The target is a bacterial N-acetyltransferase domain-containing protein.

Target sequence: MHRLRAAETGDIEAMTDLLLRHGPNPWNHLPEEGVRAHLRAIADGEVRAVLAERDDRLLGFASFRRTEDFAHYQPQRADAPRAYICEAVVHPAAAGQGLGSALLEAVLAQLADEGIEDVYIDRHEENLASAGMMRKAGFVELETYADPARRPNGSGRSTVCHRNLSLQRRAVR

Starting minibinder sequence: MFGQDVEELFDLLGLTEEQRRRQREEASYFVAGLRRYPRRAERVAAMGDTLDGNRDRGHLALERRHFPKWLAKIRRRARRED

Predicted starting complex, target first:
Amino acid sequence: MHRLRAAETGDIEAMTDLLLRHGPNPWNHLPEEGVRAHLRAIADGEVRAVLAERDDRLLGFASFRRTEDFAHYQPQRADAPRAYICEAVVHPAAAGQGLGSALLEAVLAQLADEGIEDVYIDRHEENLASAGMMRKAGFVELETYADPARRPNGSGRSTVCHRNLSLQRRAVR
Amino acid sequence: MFGQDVEELFDLLGLTEEQRRRQREEASYFVAGLRRYPRRAERVAAMGDTLDGNRDRGHLALERRHFPKWLAKIRRRARRED
């Protein structure tokens, strides 16, 4: 049984170790200095994350931030705040338990509480595990596009996905 | 030159005042984005091979590719509403 909580500054070192050790794969180019800089931004609140732990061990996390990107998918709401889920990683010992989707759902719940209605995430086009994780968390695919700097292997393309949280809130009666 | 006068674009497409009102917010977004693009592109290029720089580079290129699609959409809507 895992527990989910917001990451704090004291978690940055363990998160960095987890992402650098278990995040790189054929689908995900993760330059080390960039990873360190990204996660250090948790200390000033620019990057936020939900993490999963069990028995004081970090099992995974999903980092996120507000973004000005993707307004072309929501032109009538281009000035509305929206968010992007940056990195998600699950320790291999915890794989296959739905933890990745649970982390995404917890991020979405936090963002919904803050009034965010539009959340974006992307992945390598050919990363089927991430496709399943995102679909299970309710993301819908929008577009596949050339992205060679992040996707040096396979098709060289990314698929961007979207979750609209306002429909979930209107469905509650 | 590119997208420098949204109202001239609307004149060329023959939009009614009602169509223009509805489209001004979308047009303003694309114009503002195109005006911001050079500064964002310079900042991202200075970041080099970094996690955020590689991500932002891809996202900026994606945003720019959507302008021709938006223009085509407006042209089709103007024809149908005549």
């Amino acid at each position: 049984m895992h527990r989910l909580r917001a990451a704090e500054t004291g978690d940055i070192e363990a998160m960095t170790d987890l992402l650098l050790r278990h995040g790189p794969n054929p689908w995900n180019h993760l330059p080390e200095e960039g990873v360190r800089a990204h996660l250090r931004a948790i200390a000033d609140g620019e990057v936020r994350a939900v993490l999963a732990e069990r028995d004081d061990r970090l099992l995974g996390f999903a980092s996120f931030r507000r973004t000005e990107d993707f307004a072309h998918y929501q032109p009538q709401r281009a000035d509305a705040p929206r968010a992007y889920i940056c990195e998600a990683v699950v320790h291999p010992a915890a794989a296959g338990q739905g933890l990745g989707s649970a982390l995404l759902e917890a991020v979405l719940a936090q963002l919904a509480d803050e009034g965010i209605e539009d959340v974006y995430i992307d992945r390598h086009e050919e990363n089927l595990a991430s496709a399943g994780m995102m679909r299970k968390a309710g993301f819908v695919e929008l577009e596949t596009y050339a992205d060679p700097a992040r996707r040096p292997n396979g098709s060289g393309r990314s698929t961007v996905c979207h979750r609209n949280l306002s429909l979930q809130r209107r469905a509650v009666r | 030159m590119f997208g420098q006068d949204v109202e001239e674009l609307f004149d060329l497409l023959g939009l009614t005042e009602e169509q223009r009102r509805r489209q001004r917010e979308e047009a303003s977004y694309f114009v503002a984005g195109l005006r911001r693009y050079p500064r964002r592109a310079e900042r991202v290029a200075a970041m080099g091979d970094t996690l955020d720089g590689n991500r932002d580079r891809g996202h900026l290129a994606l945003e720019r590719r959507h302008f021709p699609k938006w223009l085509a959409k407006i042209r089709r809507r103007a024809r149908r509403e005549d």

All structures and effects on binding described here are computed, not measured.

## Asp49Pro/Glu63Ile

What does Asp49Pro/Glu63Ile do to the starting binder?

It is predicted to weaken binding greatly, so the starting design remains the template, the best design so far. Binder Asp49, in a loop, hydrogen-bonds to target His29, while Glu63, in binder helix 3, lies near the like charge of target Asp69. The variant has no reliable modelled position. Proline may cost the hydrogen bond and constrain the loop, but neither edit is tested alone.

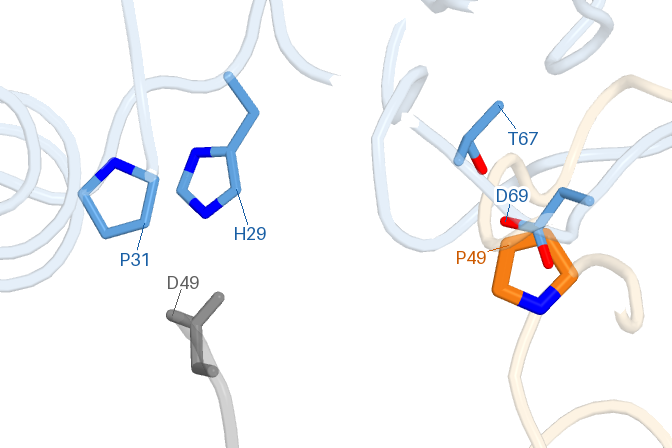
Asp49Pro overlaid on the template's pose, with the old side chain gray, the new one orange, and target His29, Pro31, Thr67 and Asp69 blue. Each close-up shows one of several predicted models, with close polar atoms joined by dashes; a bond that most other predictions lack is treated as absent in the text.

## Glu26Lys/Arg40Tyr

How does Glu26Lys/Arg40Tyr, in binder helix 2, fare?

The calculation strongly disfavors it. In the template, Glu26 rests against target Pro75 and Arg40 forms a salt bridge with target Asp69. The variant cannot be placed with confidence. Tyrosine lacks the charge for that bridge, a plausible cost, although the charge reversal at position 26 may also matter.

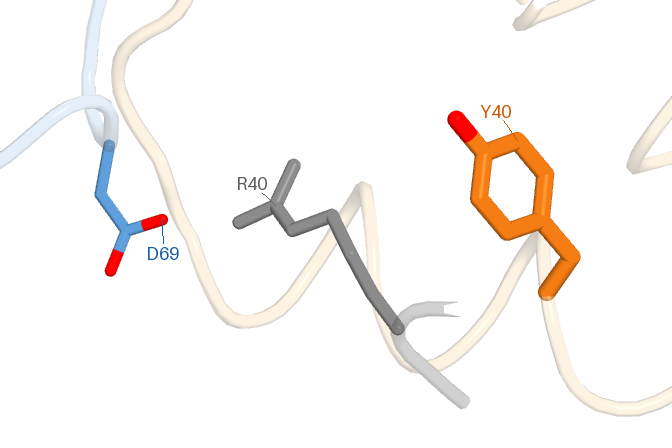
Arg40Tyr superimposed on the template's pose, beside target Asp69.

## Glu25Asn/Glu26Val

What happens when Glu25Asn/Glu26Val removes neighboring charges from helix 2?

This variant is far inferior by the score. The template's Glu25 only grazes target Gln76, whereas its Glu26 lies against target Pro75, and no dependable arrangement emerges after the edits. Asparagine and valine are both shorter than glutamate and less suited to a helix, so reach or helix stability may suffer.

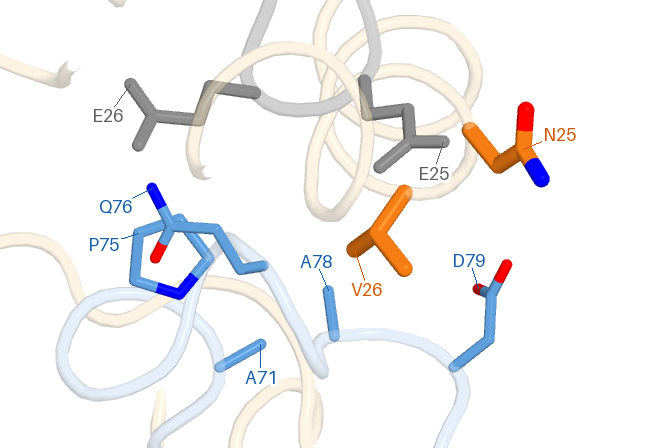
Glu25Asn/Glu26Val laid over the template's pose, with target Ala71, Pro75, Gln76, Ala78 and Asp79.

## Lys73Arg

Does Lys73Arg, an exchange of positive side chains in helix 3, matter?

It is predicted to weaken binding, and the template keeps lysine. Binder Lys73 has no persistent contact with the target, and the variant's placement is uncertain. The contacts do not explain this result.

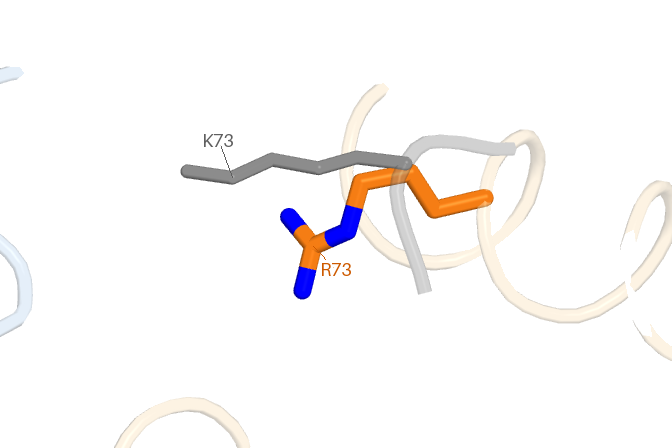
Lys73Arg overlaid on the template's pose, with no target residue near enough to draw.

## Trp70Arg

What follows from Trp70Arg in helix 3?

The score is about level, so the template stays. Binder Trp70 has no steady partner on the target. Arginine brushes target Ala71, while binder His66 loses its packing against target Tyr73, and these small changes may offset each other.

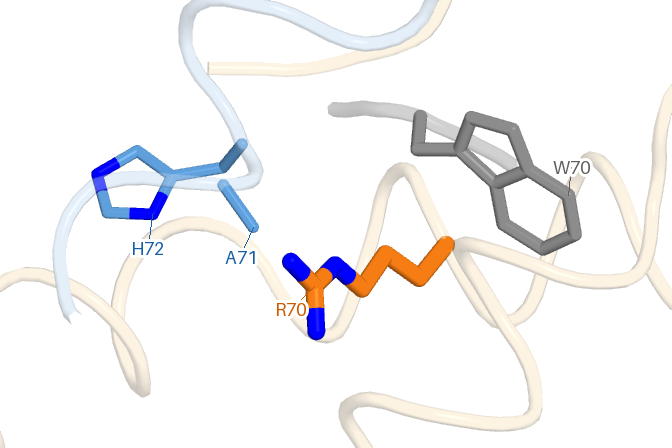
Trp70Arg with target Ala71 and His72.

## Glu63Ser/Arg65Phe

How does helix 3 respond to Glu63Ser/Arg65Phe?

Predicted binding weakens sharply. The template's Glu63 sits near negatively charged target Asp69, and its Arg65 lightly contacts target Tyr145. Serine would remove a like-charge pairing and phenylalanine could in principle meet the tyrosine ring, yet the variant finds no convincing position. The contacts offer no clear cause.

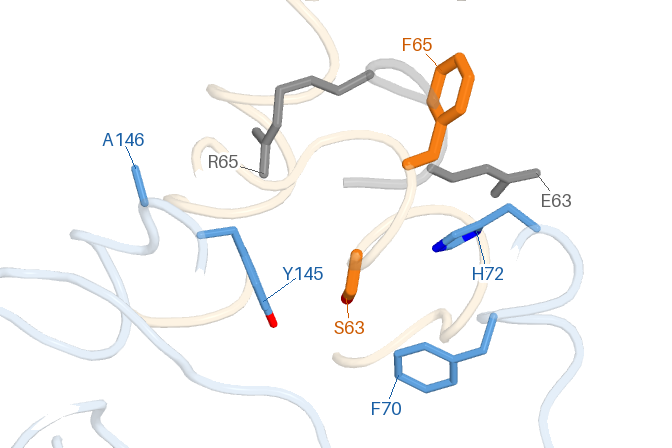
Glu63Ser/Arg65Phe on the template's pose, with target Phe70, His72, Tyr145 and Ala146.

## Leu62Tyr

What is the effect of an aromatic ring in helix 3, through Leu62Tyr?

The edit is heavily disfavored by the calculation. Binder Leu62 nestles against target Tyr73 and Tyr145, offering their rings a compact nonpolar surface. With tyrosine, the modelled complex becomes unreliable, which suggests that a larger, rigid side chain with a polar tip fits this spot poorly.

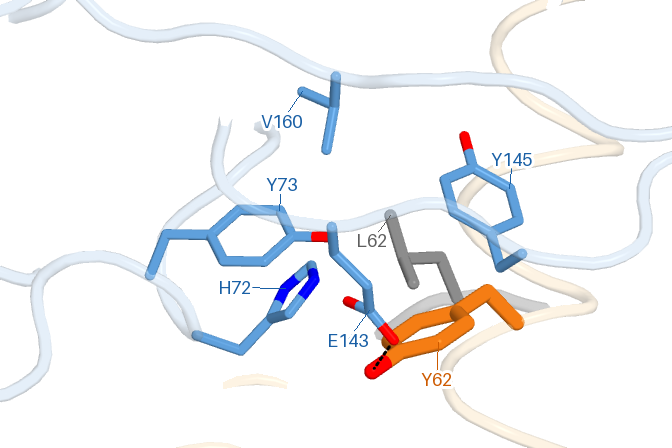
Leu62Tyr among target His72, Tyr73, Glu143, Tyr145 and Val160.

## Arg65Thr

Where does Arg65Thr rank against the template?

It is far inferior by the score. Binder Arg65, in helix 3, makes only glancing contact with target Tyr145, and the variant's contacts cannot be assigned. So light a touch hardly explains the loss. Threonine's branched side chain may unsettle the helix, or the positive charge may matter, since the earlier variant carrying Arg65Phe also lacks it.

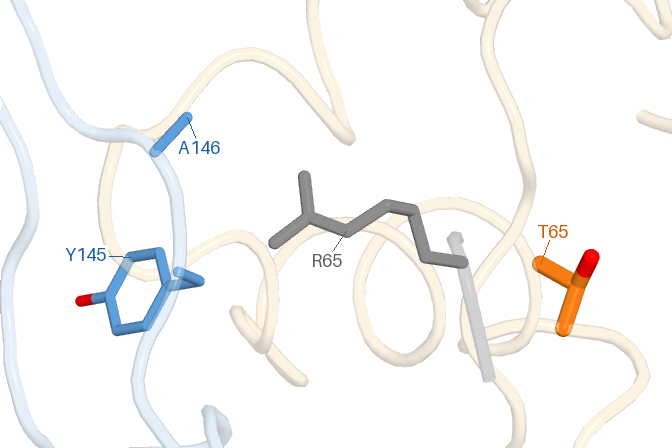
Arg65Thr superimposed on the template's pose, near target Tyr145 and Ala146.

## Asp52Ile/Arg55Asn

What does Asp52Ile/Arg55Asn change near the start of helix 3?

It is predicted to weaken binding severely. Binder Asp52 skims target His38 and Arg65. Binder Arg55 lies against target Tyr84 and Arg150, despite the nearby positive charge of target Arg65. The variant yields no trustworthy pose. Asparagine may be too short to preserve arginine's packing, but isoleucine could share the blame.

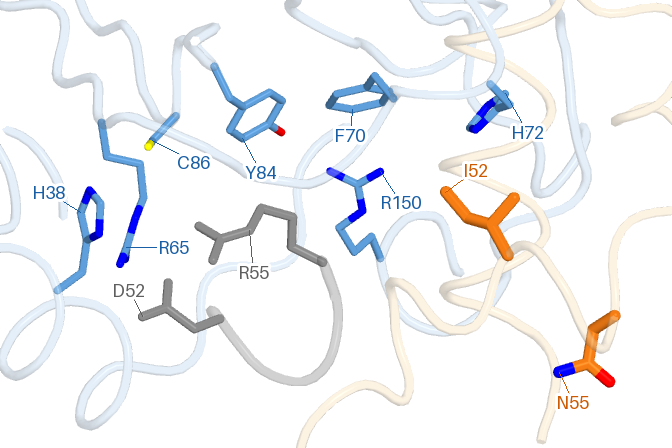
Asp52Ile/Arg55Asn on the template's pose, with target His38, Arg65, Tyr84 and Arg150 among the residues drawn.

## Leu62Met

How does Leu62Met, which keeps this helix 3 position nonpolar, compare?

The calculation disfavors it, though less heavily than Leu62Tyr. Leucine's packing against target Tyr73 and Tyr145 gives way to an uncertain placement. With flexible methionine and bulky tyrosine both inferior, the site appears to prefer leucine's compact, branched shape.

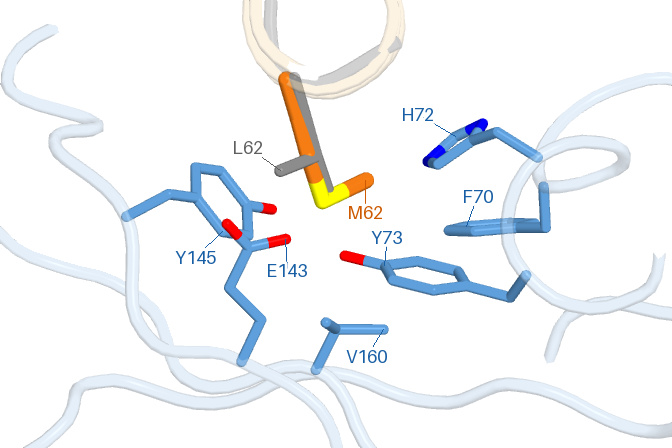
Leu62Met with target Phe70, His72, Tyr73, Glu143, Tyr145 and Val160.

## Glu63His

What comes of Glu63His in helix 3?

The variant is inferior by the score, and the starting design is still the template. Histidine removes the binder's negative charge near target Asp69, but no well-defined complex results. Every variant replacing Glu63 is disfavored, so glutamate may contribute something that its contacts do not reveal.

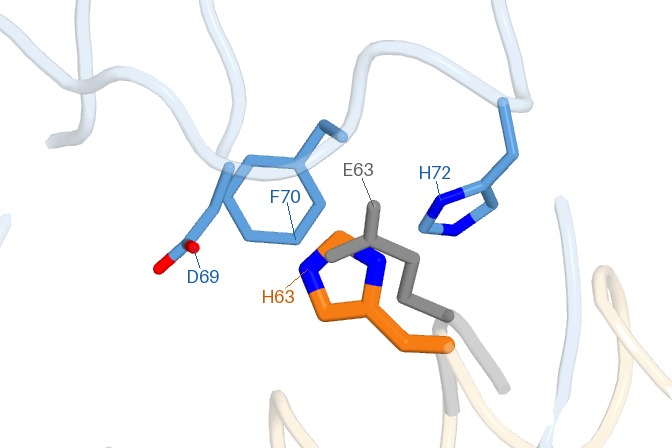
Glu63His beside target Asp69, Phe70 and His72.

## Asn54Gln

What happens when Asn54Gln lengthens an amide side chain in helix 3?

The edit is predicted to strengthen binding, and this variant becomes the template. Binder Asn54 sits against target Ala149, whereas glutamine only grazes target Ala149 and Arg150.

Elsewhere, binder Asp52 gains packing and a hydrogen bond with target His38, and binder Asp56 gains a salt bridge with target Arg65. The binder gives up Asp49's hydrogen bond to target His29 and Leu51's packing against target His38. The benefit probably comes from this rearrangement more than from glutamine's own contacts.

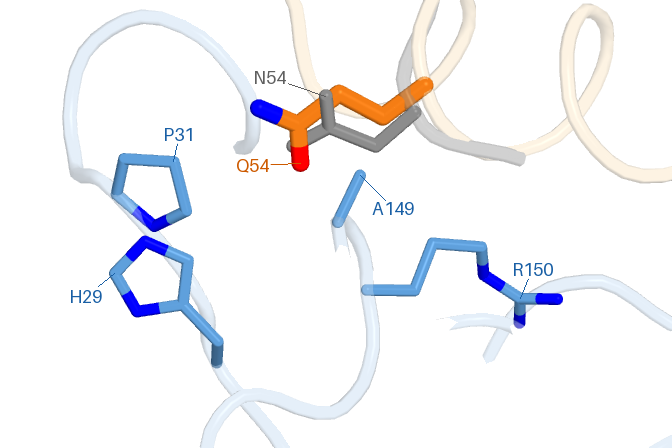
Asn54Gln with target His29, Pro31, Ala149 and Arg150.

## Trp70Arg with Gln54

How does Trp70Arg fare on the template carrying Gln54?

Here it is favored by the calculation and is carried forward. Tryptophan has no lasting target contact, but arginine settles against target Pro75. Binder Arg40 also gains packing against target Asp69, while binder Tyr29 loses it with target Ala78. The same edit was neutral before, so arginine's long side chain may be useful only once the interface has shifted.

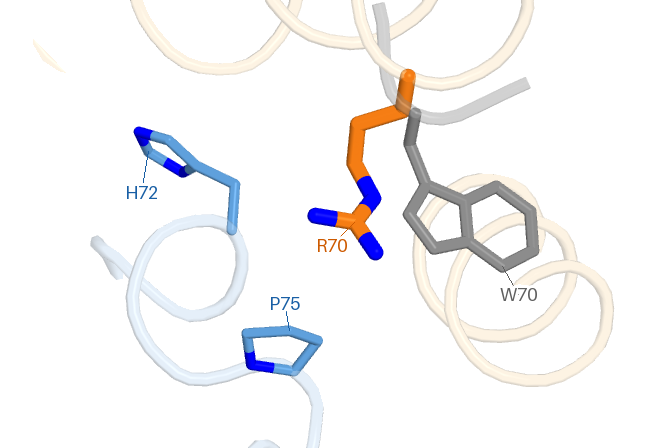
Trp70Arg beside target His72 and Pro75.

## Leu51Tyr/His66Tyr

What do the tyrosines of Leu51Tyr/His66Tyr do in helix 3?

They make the variant far inferior by the score. Binder Leu51 fits against a nonpolar patch of target Leu30, Gly34 and Val35. Binder His66 contacts target His72 and Glu143 and hydrogen-bonds to the latter. The variant cannot be reliably positioned, and either larger ring could be crowding its site.

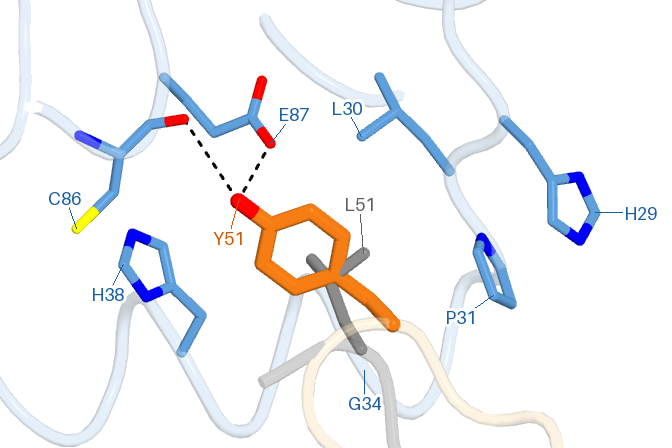
Leu51Tyr with target residues including Leu30, Gly34, His38 and Glu87.

## His66Asn

What is the result of a smaller polar side chain, His66Asn?

Binding is predicted to weaken, so histidine stays. Asparagine still lies against target His72 but loses the packing and hydrogen bond with target Glu143, perhaps for lack of reach. Binder Arg40 and Arg70 also lose their packing against target Asp69 and Pro75, respectively.

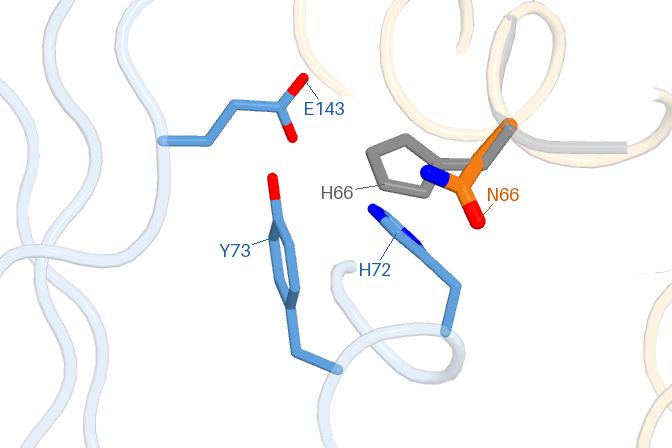
His66Asn with target His72, Tyr73 and Glu143.

## Asp56Glu

Does the longer acid of Asp56Glu, in helix 3, make a difference?

The calculation has no clear preference, and the template retains aspartate. Both acids sit near the like charge of target Asp69. Binder Arg55 gains a hydrogen bond to target Tyr84 and a salt bridge with target Glu87, and leaves target Arg65. However, its packing against target Arg150 becomes a like-charge encounter, so gains and losses may cancel.

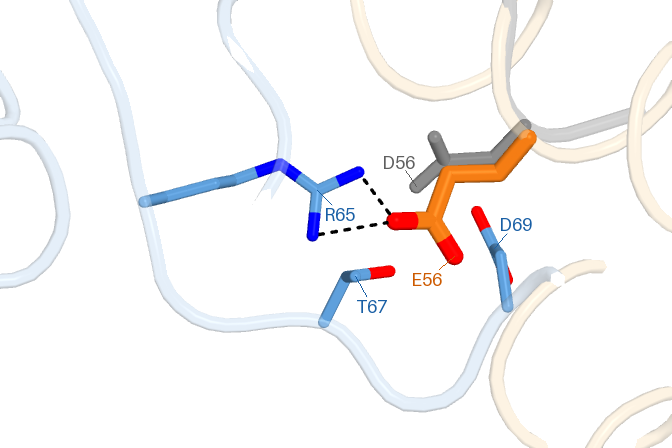
Asp56Glu near target Arg65, Thr67 and Asp69.

## Asp5Thr/Lys73Arg

How does Asp5Thr/Lys73Arg compare with the template carrying Gln54 and Arg70?

It is far superior by the score and becomes the template. Binder position 5, in a loop, has no steady target contact before or after. In helix 3, where lysine had none either, Arg73 lies against target Pro75 and hydrogen-bonds to target Gln76.

Binder Glu26 gains packing against target Pro75, while binder Tyr29 leaves that proline for target Ala78 and a hydrogen bond to target Asp79. The binder loses Arg36's salt bridge with target Asp79 and Arg40's packing against target Asp69.

Arginine's broad, hydrogen-bonding tip plausibly suits this target loop. Still, Lys73Arg alone is disfavored in the starting design, and neither edit is isolated on this template, so the credit belongs to the pair.

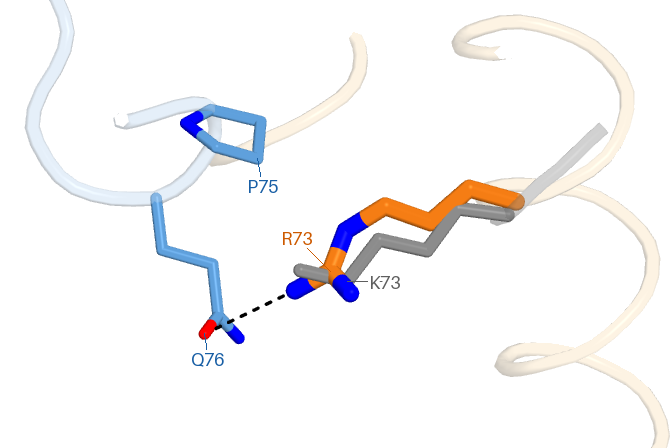
Lys73Arg with target Pro75 and Gln76, the previous binder overlaid on the new pose.

## What does this target want from a binder?

The best design overall carries Asp5Thr/Asn54Gln/Trp70Arg/Lys73Arg. It is strongly favored over the start, and its interface is predicted with confidence.

Final sequence: MFGQTVEELFDLLGLTEEQRRRQREEASYFVAGLRRYPRRAERVAAMGDTLDGQRDRGHLALERRHFPKRLARIRRRARRED

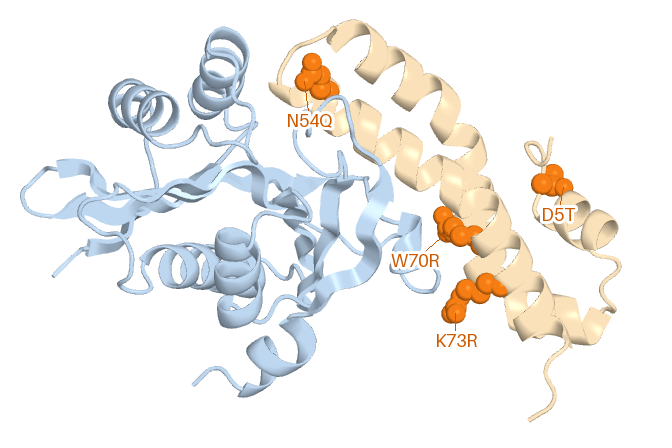
The whole final complex, with the target pale blue, the binder pale orange and side chains that differ from the start as orange spheres.

The predictions favor an interface built mainly on binder helix 3. Compact nonpolar side chains suit position 51, against target Leu30, Gly34 and Val35, and position 62, against target His72, Tyr73 and Tyr145. Binder His66 hydrogen-bonds to target Glu143, and binder His59, never varied, to target Asp69 and Asp122. Acids at binder positions 52 and 56 pair with target His38 and Arg65, while the binder's long Arg55 rests against target Tyr84 and Arg150. Glutamine is preferred to asparagine at binder position 54.

They also favor engaging the target from His72 to Asp79, using the binder's Arg70 and Arg73 together with Glu26 and Tyr29 from helix 2. Binder Arg40 supplies a positive partner for target Asp69.

The calculations argue against tyrosine or methionine at binder position 62, asparagine at 66, and replacing binder Glu63 or Arg65 merely because their contacts look unfavorable or slight. The arginines at 70 and 73 are favored only alongside other edits, so each is best judged in the design that will carry it.